The target is a NUDIX hydrolase from Actinomycetes.

Target sequence: MKTCDNTSVGIVITDHQGRYLMFDRATFPPGTAPAAGHIDDHGTAEDAGRAEVEEELGLTVTGLTHVTGGWRDNPCRRLPGARSTGHCHEWTVYRAIVTGDLTPSAHETKNVRWITPDALQELADRTVAYAQGRIADAEFEAAPGIERVWMQWLANIAAFNTSPDDLRRVDQLTR

Starting nanobody, numbered sequentially rather than by an antibody scheme: EVQLVESGGGLVQAGGSLRLSCVASGISASTLNVAWYRQPPGNERDWVATIAILGTRYADSVKGRFTVSRDNAKNTLYLQMNSLEPEDTATYYCWDIERDIWGQGTLVTVSS

The predicted pose of the binder on its target:
Amino acid sequence: MKTCDNTSVGIVITDHQGRYLMFDRATFPPGTAPAAGHIDDHGTAEDAGRAEVEEELGLTVTGLTHVTGGWRDNPCRRLPGARSTGHCHEWTVYRAIVTGDLTPSAHETKNVRWITPDALQELADRTVAYAQGRIADAEFEAAPGIERVWMQWLANIAAFNTSPDDLRRVDQLTR
Amino acid sequence: EVQLVESGGGLVQAGGSLRLSCVASGISASTLNVAWYRQPPGNERDWVATIAILGTRYADSVKGRFTVSRDNAKNTLYLQMNSLEPEDTATYYCWDIERDIWGQGTLVTVSS
Repeated sequence: MKTCDNTSVGIVITDHQGRYLMFDRATFPPGTAPAAGHIDDHGTAEDAGRAEVEEELGLTVTGLTHVTGGWRDNPCRRLPGARSTGHCHEWTVYRAIVTGDLTPSAHETKNVRWITPDALQELADRTVAYAQGRIADAEFEAAPGIERVWMQWLANIAAFNTSPDDLRRVDQLTR
Repeated sequence: EVQLVESGGGLVQAGGSLRLSCVASGISASTLNVAWYRQPPGNERDWVATIAILGTRYADSVKGRFTVSRDNAKNTLYLQMNSLEPEDTATYYCWDIERDIWGQGTLVTVSS
């Protein structure tokens, strides 16, 4: 198991219809998310982003735009790194345009799909409901919403809307 | 230091229009992800609309009447409000989503 390098790159893939290519994570933490990963030895954040899209989805990036980012405490499955408390990451999030045939990694992804804005809003609402205490732990584990850290990044780019207070509640989740 | 300043509020008759401005300083408006909120008198803040680098969204209550835009040359984000109703009376705020920074607000009063 690799050591956490306290970095993350996130890749939001969109189409011309305003849909988002996302999947249910097969790894920890669970939830629906876009492609993401550590920079590791891929070079720049852009290089890592292109590599993650190829590794997780089998697609080639043809356009890449920085859209959001920042420092977040978020769990990951790696060993603690030099900034080891609570697994924290400096995120760089890109919007990508892609080409090629989708060949998802079964190791990392389940249920890869194009999600409409309305469907994404429903997933966000589910995560908010859980953060508000309206969904029990076992019920949420059986059908998670959007992965915790991605709630902030997707809200930043207007993929869905939720209140500032609810975003803070979600950020405070320990799961 | 990033700051947001709203302006353009005032008194308007029902059916009228106003354009609110949110002027950014300390950061380029072209990189901002901003939500407009409004707080009716004696009530909590309600979401109105969001303009982000990749898209826009609107609350159902304002769809078709309100439009968000940005003018990068003026470092300004706009909320164009048409077909105003008395229920639109509120203090309107712009919010930098990423930095959790609010403007001071601008009051819109819609009279019947």

All structures and binding outcomes here are predictions, with no laboratory measurement of affinity behind them.

## Trial 1: N33Y

With N33Y in CDR1, the nanobody was far less likely to bind, by the model. Its Asn33 had rested against the target's helical Asn156 and hydrogen-bonded to that residue's backbone. With tyrosine, the complex could not be reliably modelled, perhaps because the ring was too large for the space.

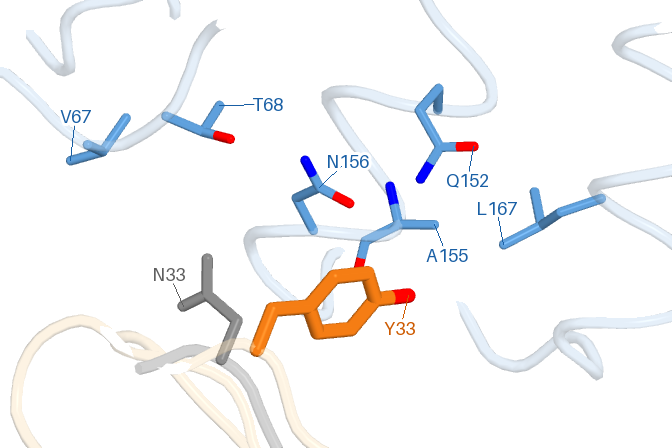
Close-up of N33Y near the target's Val67, Thr68 and Asn156, with the old side chain in gray, the new one in orange and target residues in blue. The close-ups each come from a single predicted structure, whose polar contacts are dashed; a bond that most other predictions lack is treated as absent in the text.

## Trial 2: L54F

The CDR2 substitution L54F was expected to hurt binding. Leu54 had nestled against the target's Val67, Arg95 and Ile157, whereas phenylalanine kept the last two and lost Val67. Both side chains are hydrophobic, so a branched shape probably suited this patch better than a flat ring.

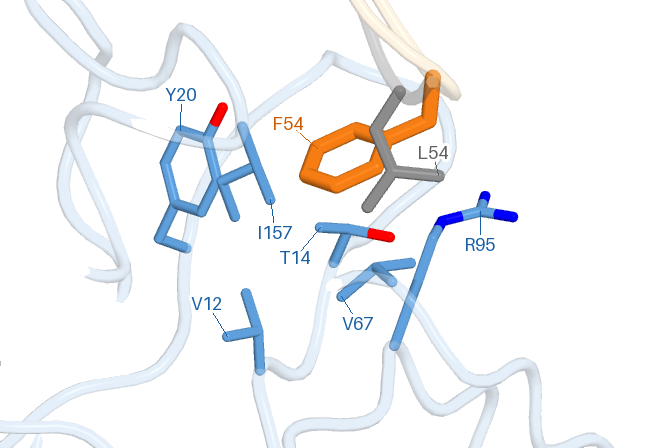
Close-up of L54F with the target's Val67, Arg95 and Ile157.

## Trial 3: I97N

I97N, in CDR3, gave what was expected to be a weaker binder. Ile97 had only grazed the target's Gln152, Ala155 and Asn156. Asparagine made a hydrogen bond to the Ala155 backbone and leaned on Asn156, so the contacts alone did not explain the decline. The new bond may not have repaid the cost of taking a polar amide out of water.

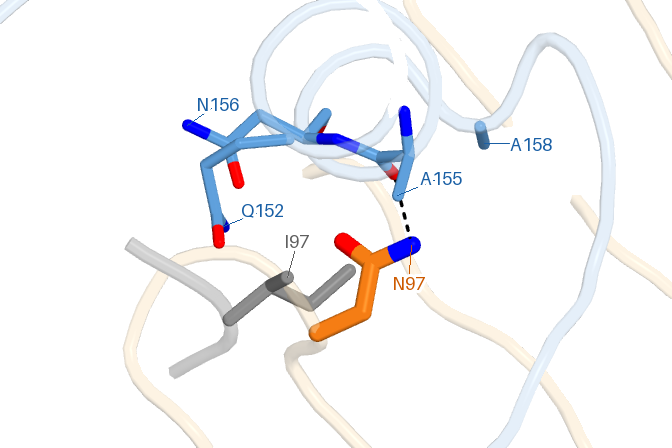
Close-up of I97N beside the target's Gln152, Ala155 and Asn156.

## Trial 4: D100Y

Predicted binding was about the same after D100Y in CDR3. Asp100 had formed a salt bridge with the target's Arg168. Tyrosine replaced that with a hydrogen bond to Gln152 and a broad contact across Gln152, Pro164, Leu167 and Arg168, while the binder's Ala52 lost touch with the target's Ala158. Gains and losses seemed to cancel, and the parent sequence kept its aspartate.

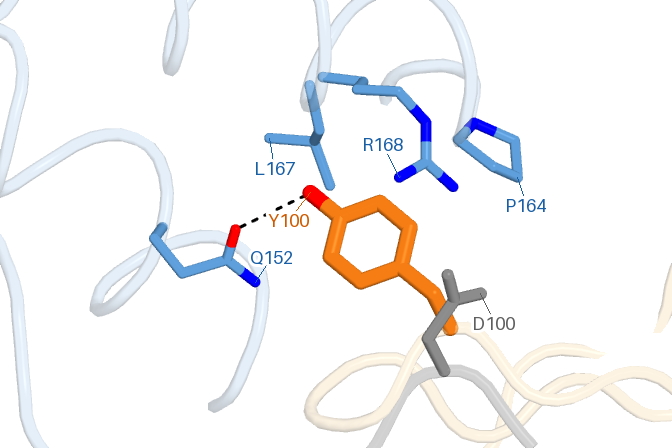
Close-up of D100Y with the target's Gln152, Pro164, Leu167 and Arg168.

## Trial 5: I53V

I53V, in CDR2, left the nanobody about as likely to bind, by the model. Isoleucine and valine both sat against Val67 on a strand of the target, suggesting that isoleucine's extra carbon added little. The substitution was not carried forward.

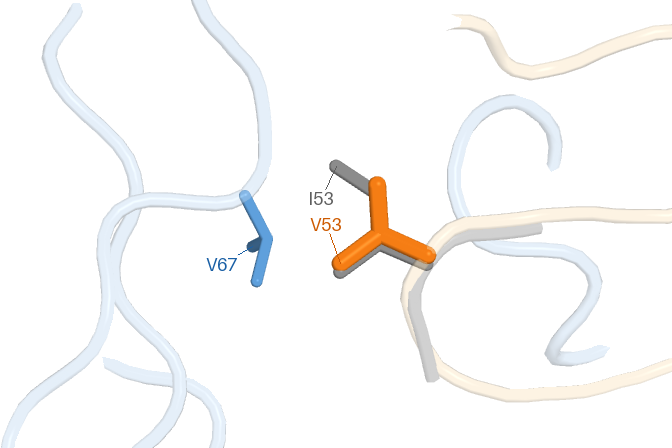
Close-up of I53V next to the target's Val67.

## Trial 6: I53F

At the same position, I53F was expected to weaken binding. Phenylalanine preserved the contact with the target's Val67 and also reached Arg95, so no lost contact accounted for the result. Since valine had been tolerated, this spot may have preferred a compact, branched side chain to an aromatic one.

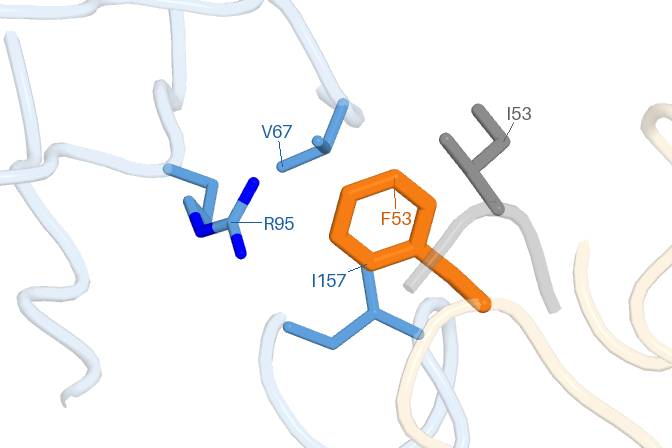
Close-up of I53F with the target's Val67, Arg95 and Ile157.

## Trial 7: N33S

The CDR1 substitution N33S was expected to help, and it entered the parent sequence. Serine kept the hydrogen bond to the backbone of the target's Asn156, though in this model it no longer pressed against that residue as asparagine had. Together with the tyrosine result, this suggested a tight space where a small hydroxyl side chain could make the bond with less crowding.

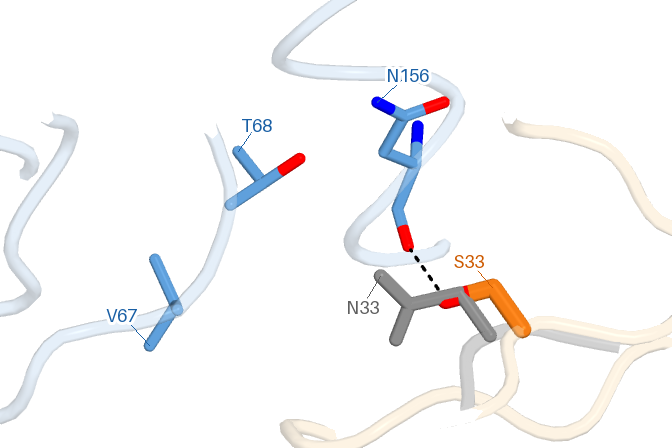
Close-up of N33S near the target's Val67, Thr68 and Asn156.

## Trial 8: D100E

D100E made the nanobody less likely to bind than the new parent sequence, by the model. The CDR3 salt bridge from Asp100 to the target's Arg168 disappeared, and glutamate found no lasting partner. The charge was the same, but the longer, more flexible side chain apparently placed it poorly. Unlike tyrosine, it offered no other contacts in compensation.

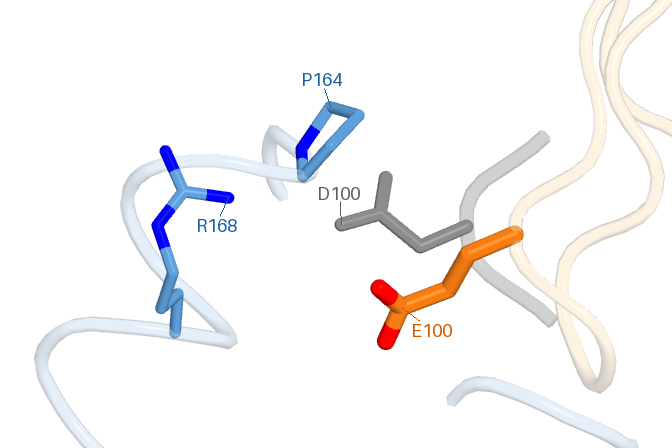
Close-up of D100E with the target's Pro164 and Arg168.

## Trial 9: I97F

With I97F in CDR3, the design was expected to be a much weaker binder. In the current parent sequence, Ile97 lay against the target's Ala155. Phenylalanine left the model without a dependable binding arrangement, possibly because its rigid ring could not fit so close to the target's helix.

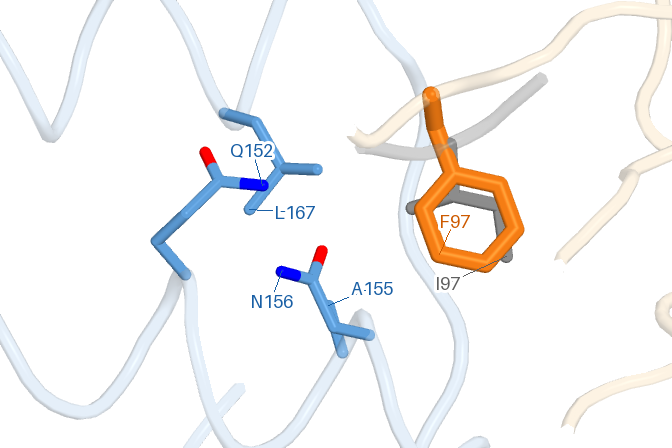
Close-up of I97F among the target's Gln152, Ala155, Asn156 and Leu167.

## Trial 10: I97L

I97L was expected to make little difference to binding. Where isoleucine had rested on the target's Ala155, leucine just brushed Gln152, Ala155 and Asn156. Considered alongside asparagine and phenylalanine, this suggested that a medium-sized aliphatic side chain mattered more than any particular contact. Ile97 stayed in the parent sequence.

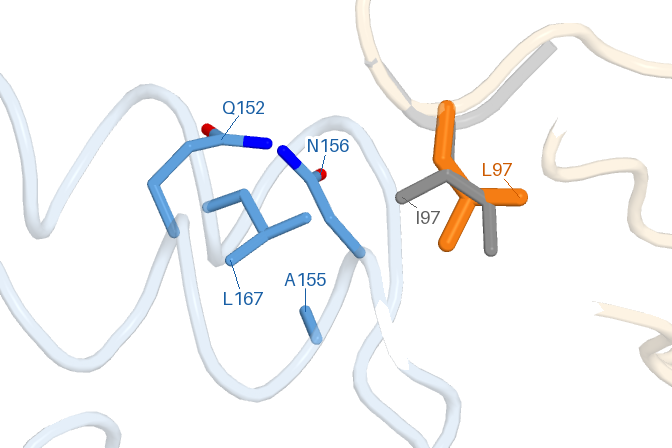
Close-up of I97L beside the target's Gln152, Ala155 and Asn156.

## Trial 11: R57P

The CDR2 substitution R57P was expected to hurt binding severely. Arg57 had hydrogen-bonded to the target's Gln121 and lain along Ala158 and Phe160, but the proline variant had no convincing placement on the target. Proline removes the long side chain, restricts the backbone and lacks an amide hydrogen, so lost contacts, a distorted CDR2 or both could have been responsible.

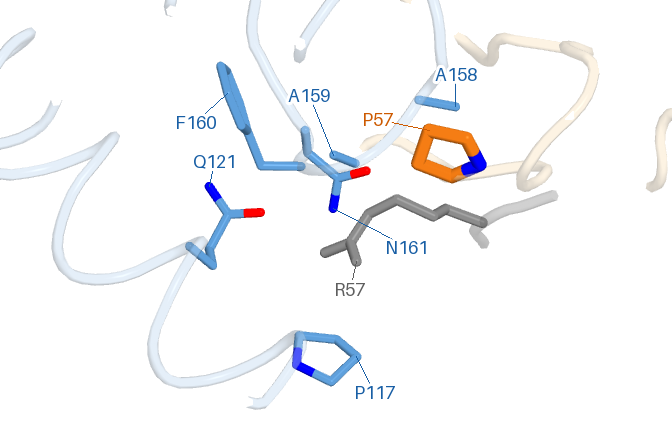
Close-up of R57P with the target's Gln121, Ala158 and Phe160.

## Trial 12: T50D

By the model, T50D in CDR2 made binding far less likely. Thr50 had sat against Ala158 in a loop of the target, and with aspartate the predicted complex became too uncertain to interpret. Alanine's methyl group offers nothing to a carboxylate, so burying a charge there was a plausible cause.

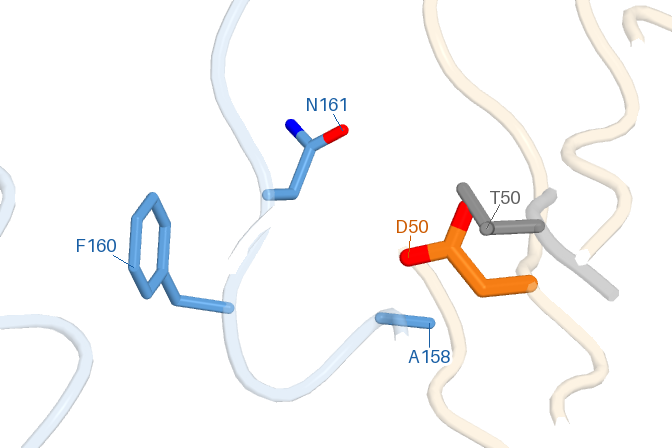
Close-up of T50D near the target's Ala158, Phe160 and Asn161.

## Trial 13: G55N

G55N, also in CDR2, produced what was expected to be a stronger binder and joined N33S in the parent sequence. Gly55 had made only glancing contact with the target's Ile157 and Ala158. Asparagine hydrogen-bonded to Tyr20 and to the Ile157 backbone while settling against Ala158. Its short amide probably filled unused space and reached polar partners that glycine could not.

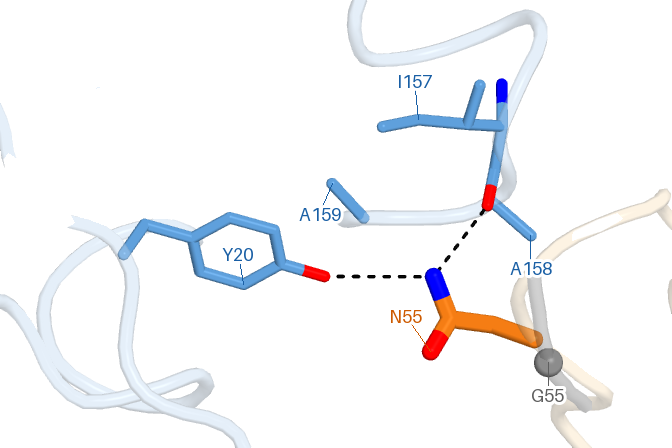
Close-up of G55N with the target's Tyr20, Ile157 and Ala158.

## Trial 14: E98N

In CDR3, E98N was expected to help binding and was carried forward. Glu98 had hydrogen-bonded to the target's Thr68 and touched Asn156. Asparagine stayed against Asn156, hydrogen-bonded to it through both side chain and backbone, and bonded to the Gly69 backbone in place of Thr68. An amide can donate as well as accept hydrogen bonds, which likely suited this neutral, polar site. The gain came even though the binder's Arg57 lost its bond to the target's Gln121.

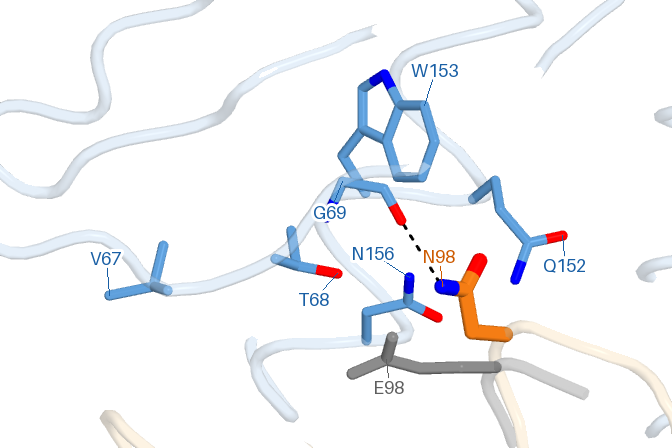
Close-up of E98N with the target's Thr68, Gly69 and Asn156.

## Trial 15: N55R

N55R in CDR2 left the nanobody less likely to bind, by the model, so Asn55 remained. Arginine still touched the target's Ala158 but gave up the hydrogen bonds to Tyr20 and the Ile157 backbone. The binder's Thr50 also lost contact with Ala158. Arginine was probably too long to put its polar end where the amide had been.

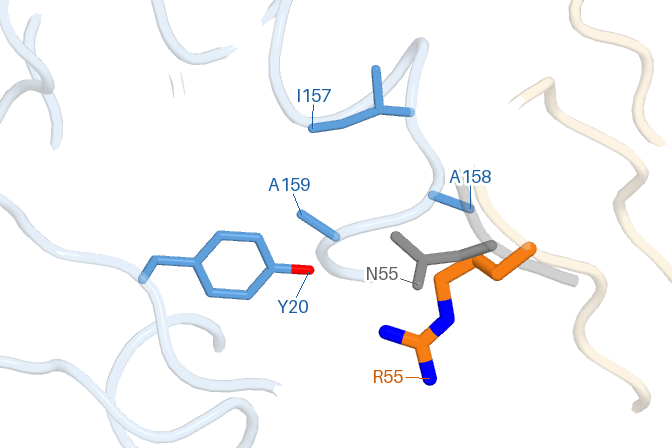
Close-up of N55R near the target's Tyr20, Ile157 and Ala158.

## The final design

The best design combined N33S, G55N and E98N. It was expected to be a much stronger binder than the starting nanobody, and its interface was modelled with confidence.

Final sequence: EVQLVESGGGLVQAGGSLRLSCVASGISASTLSVAWYRQPPGNERDWVATIAILNTRYADSVKGRFTVSRDNAKNTLYLQMNSLEPEDTATYYCWDINRDIWGQGTLVTVSS

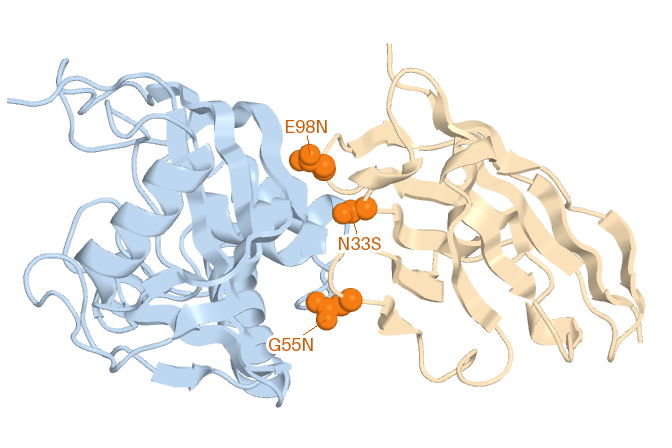
The whole final complex, with the target in pale blue, the binder in pale orange and the side chains that differ from the start as orange spheres.

## What this target wants

The predictions favored small, neutral, polar side chains around the target's Asn156 to Ala158. In the binder, that meant Ser33 bonding to the Asn156 backbone, Asn98 bridging Asn156 and Gly69, and Asn55 linking Tyr20 with the Ile157 backbone.

Branched aliphatic residues were preferred nearby: isoleucine or valine at binder position 53 against the target's Val67, leucine at 54 against Val67, Arg95 and Ile157, and isoleucine or leucine at 97 near Ala155. The binder's Thr50 and Arg57 covered the target's Ala158, and Asp100 paired with Arg168, although tyrosine did about as well at 100. Further support came from binder residues that were never varied: Tyr37, Trp95 and Trp102 around the target's Pro164, Trp47 on Asn161, and Ala52 on Ile157.

The predictions argued most strongly against aromatic rings at binder positions 33 and 97, aspartate at 50 and proline at 57. They also disfavored phenylalanine at 53 or 54, asparagine at 97, glutamate at 100 and arginine in place of Asn55. Overall, they favored short side chains with well-placed hydrogen bonds over added bulk.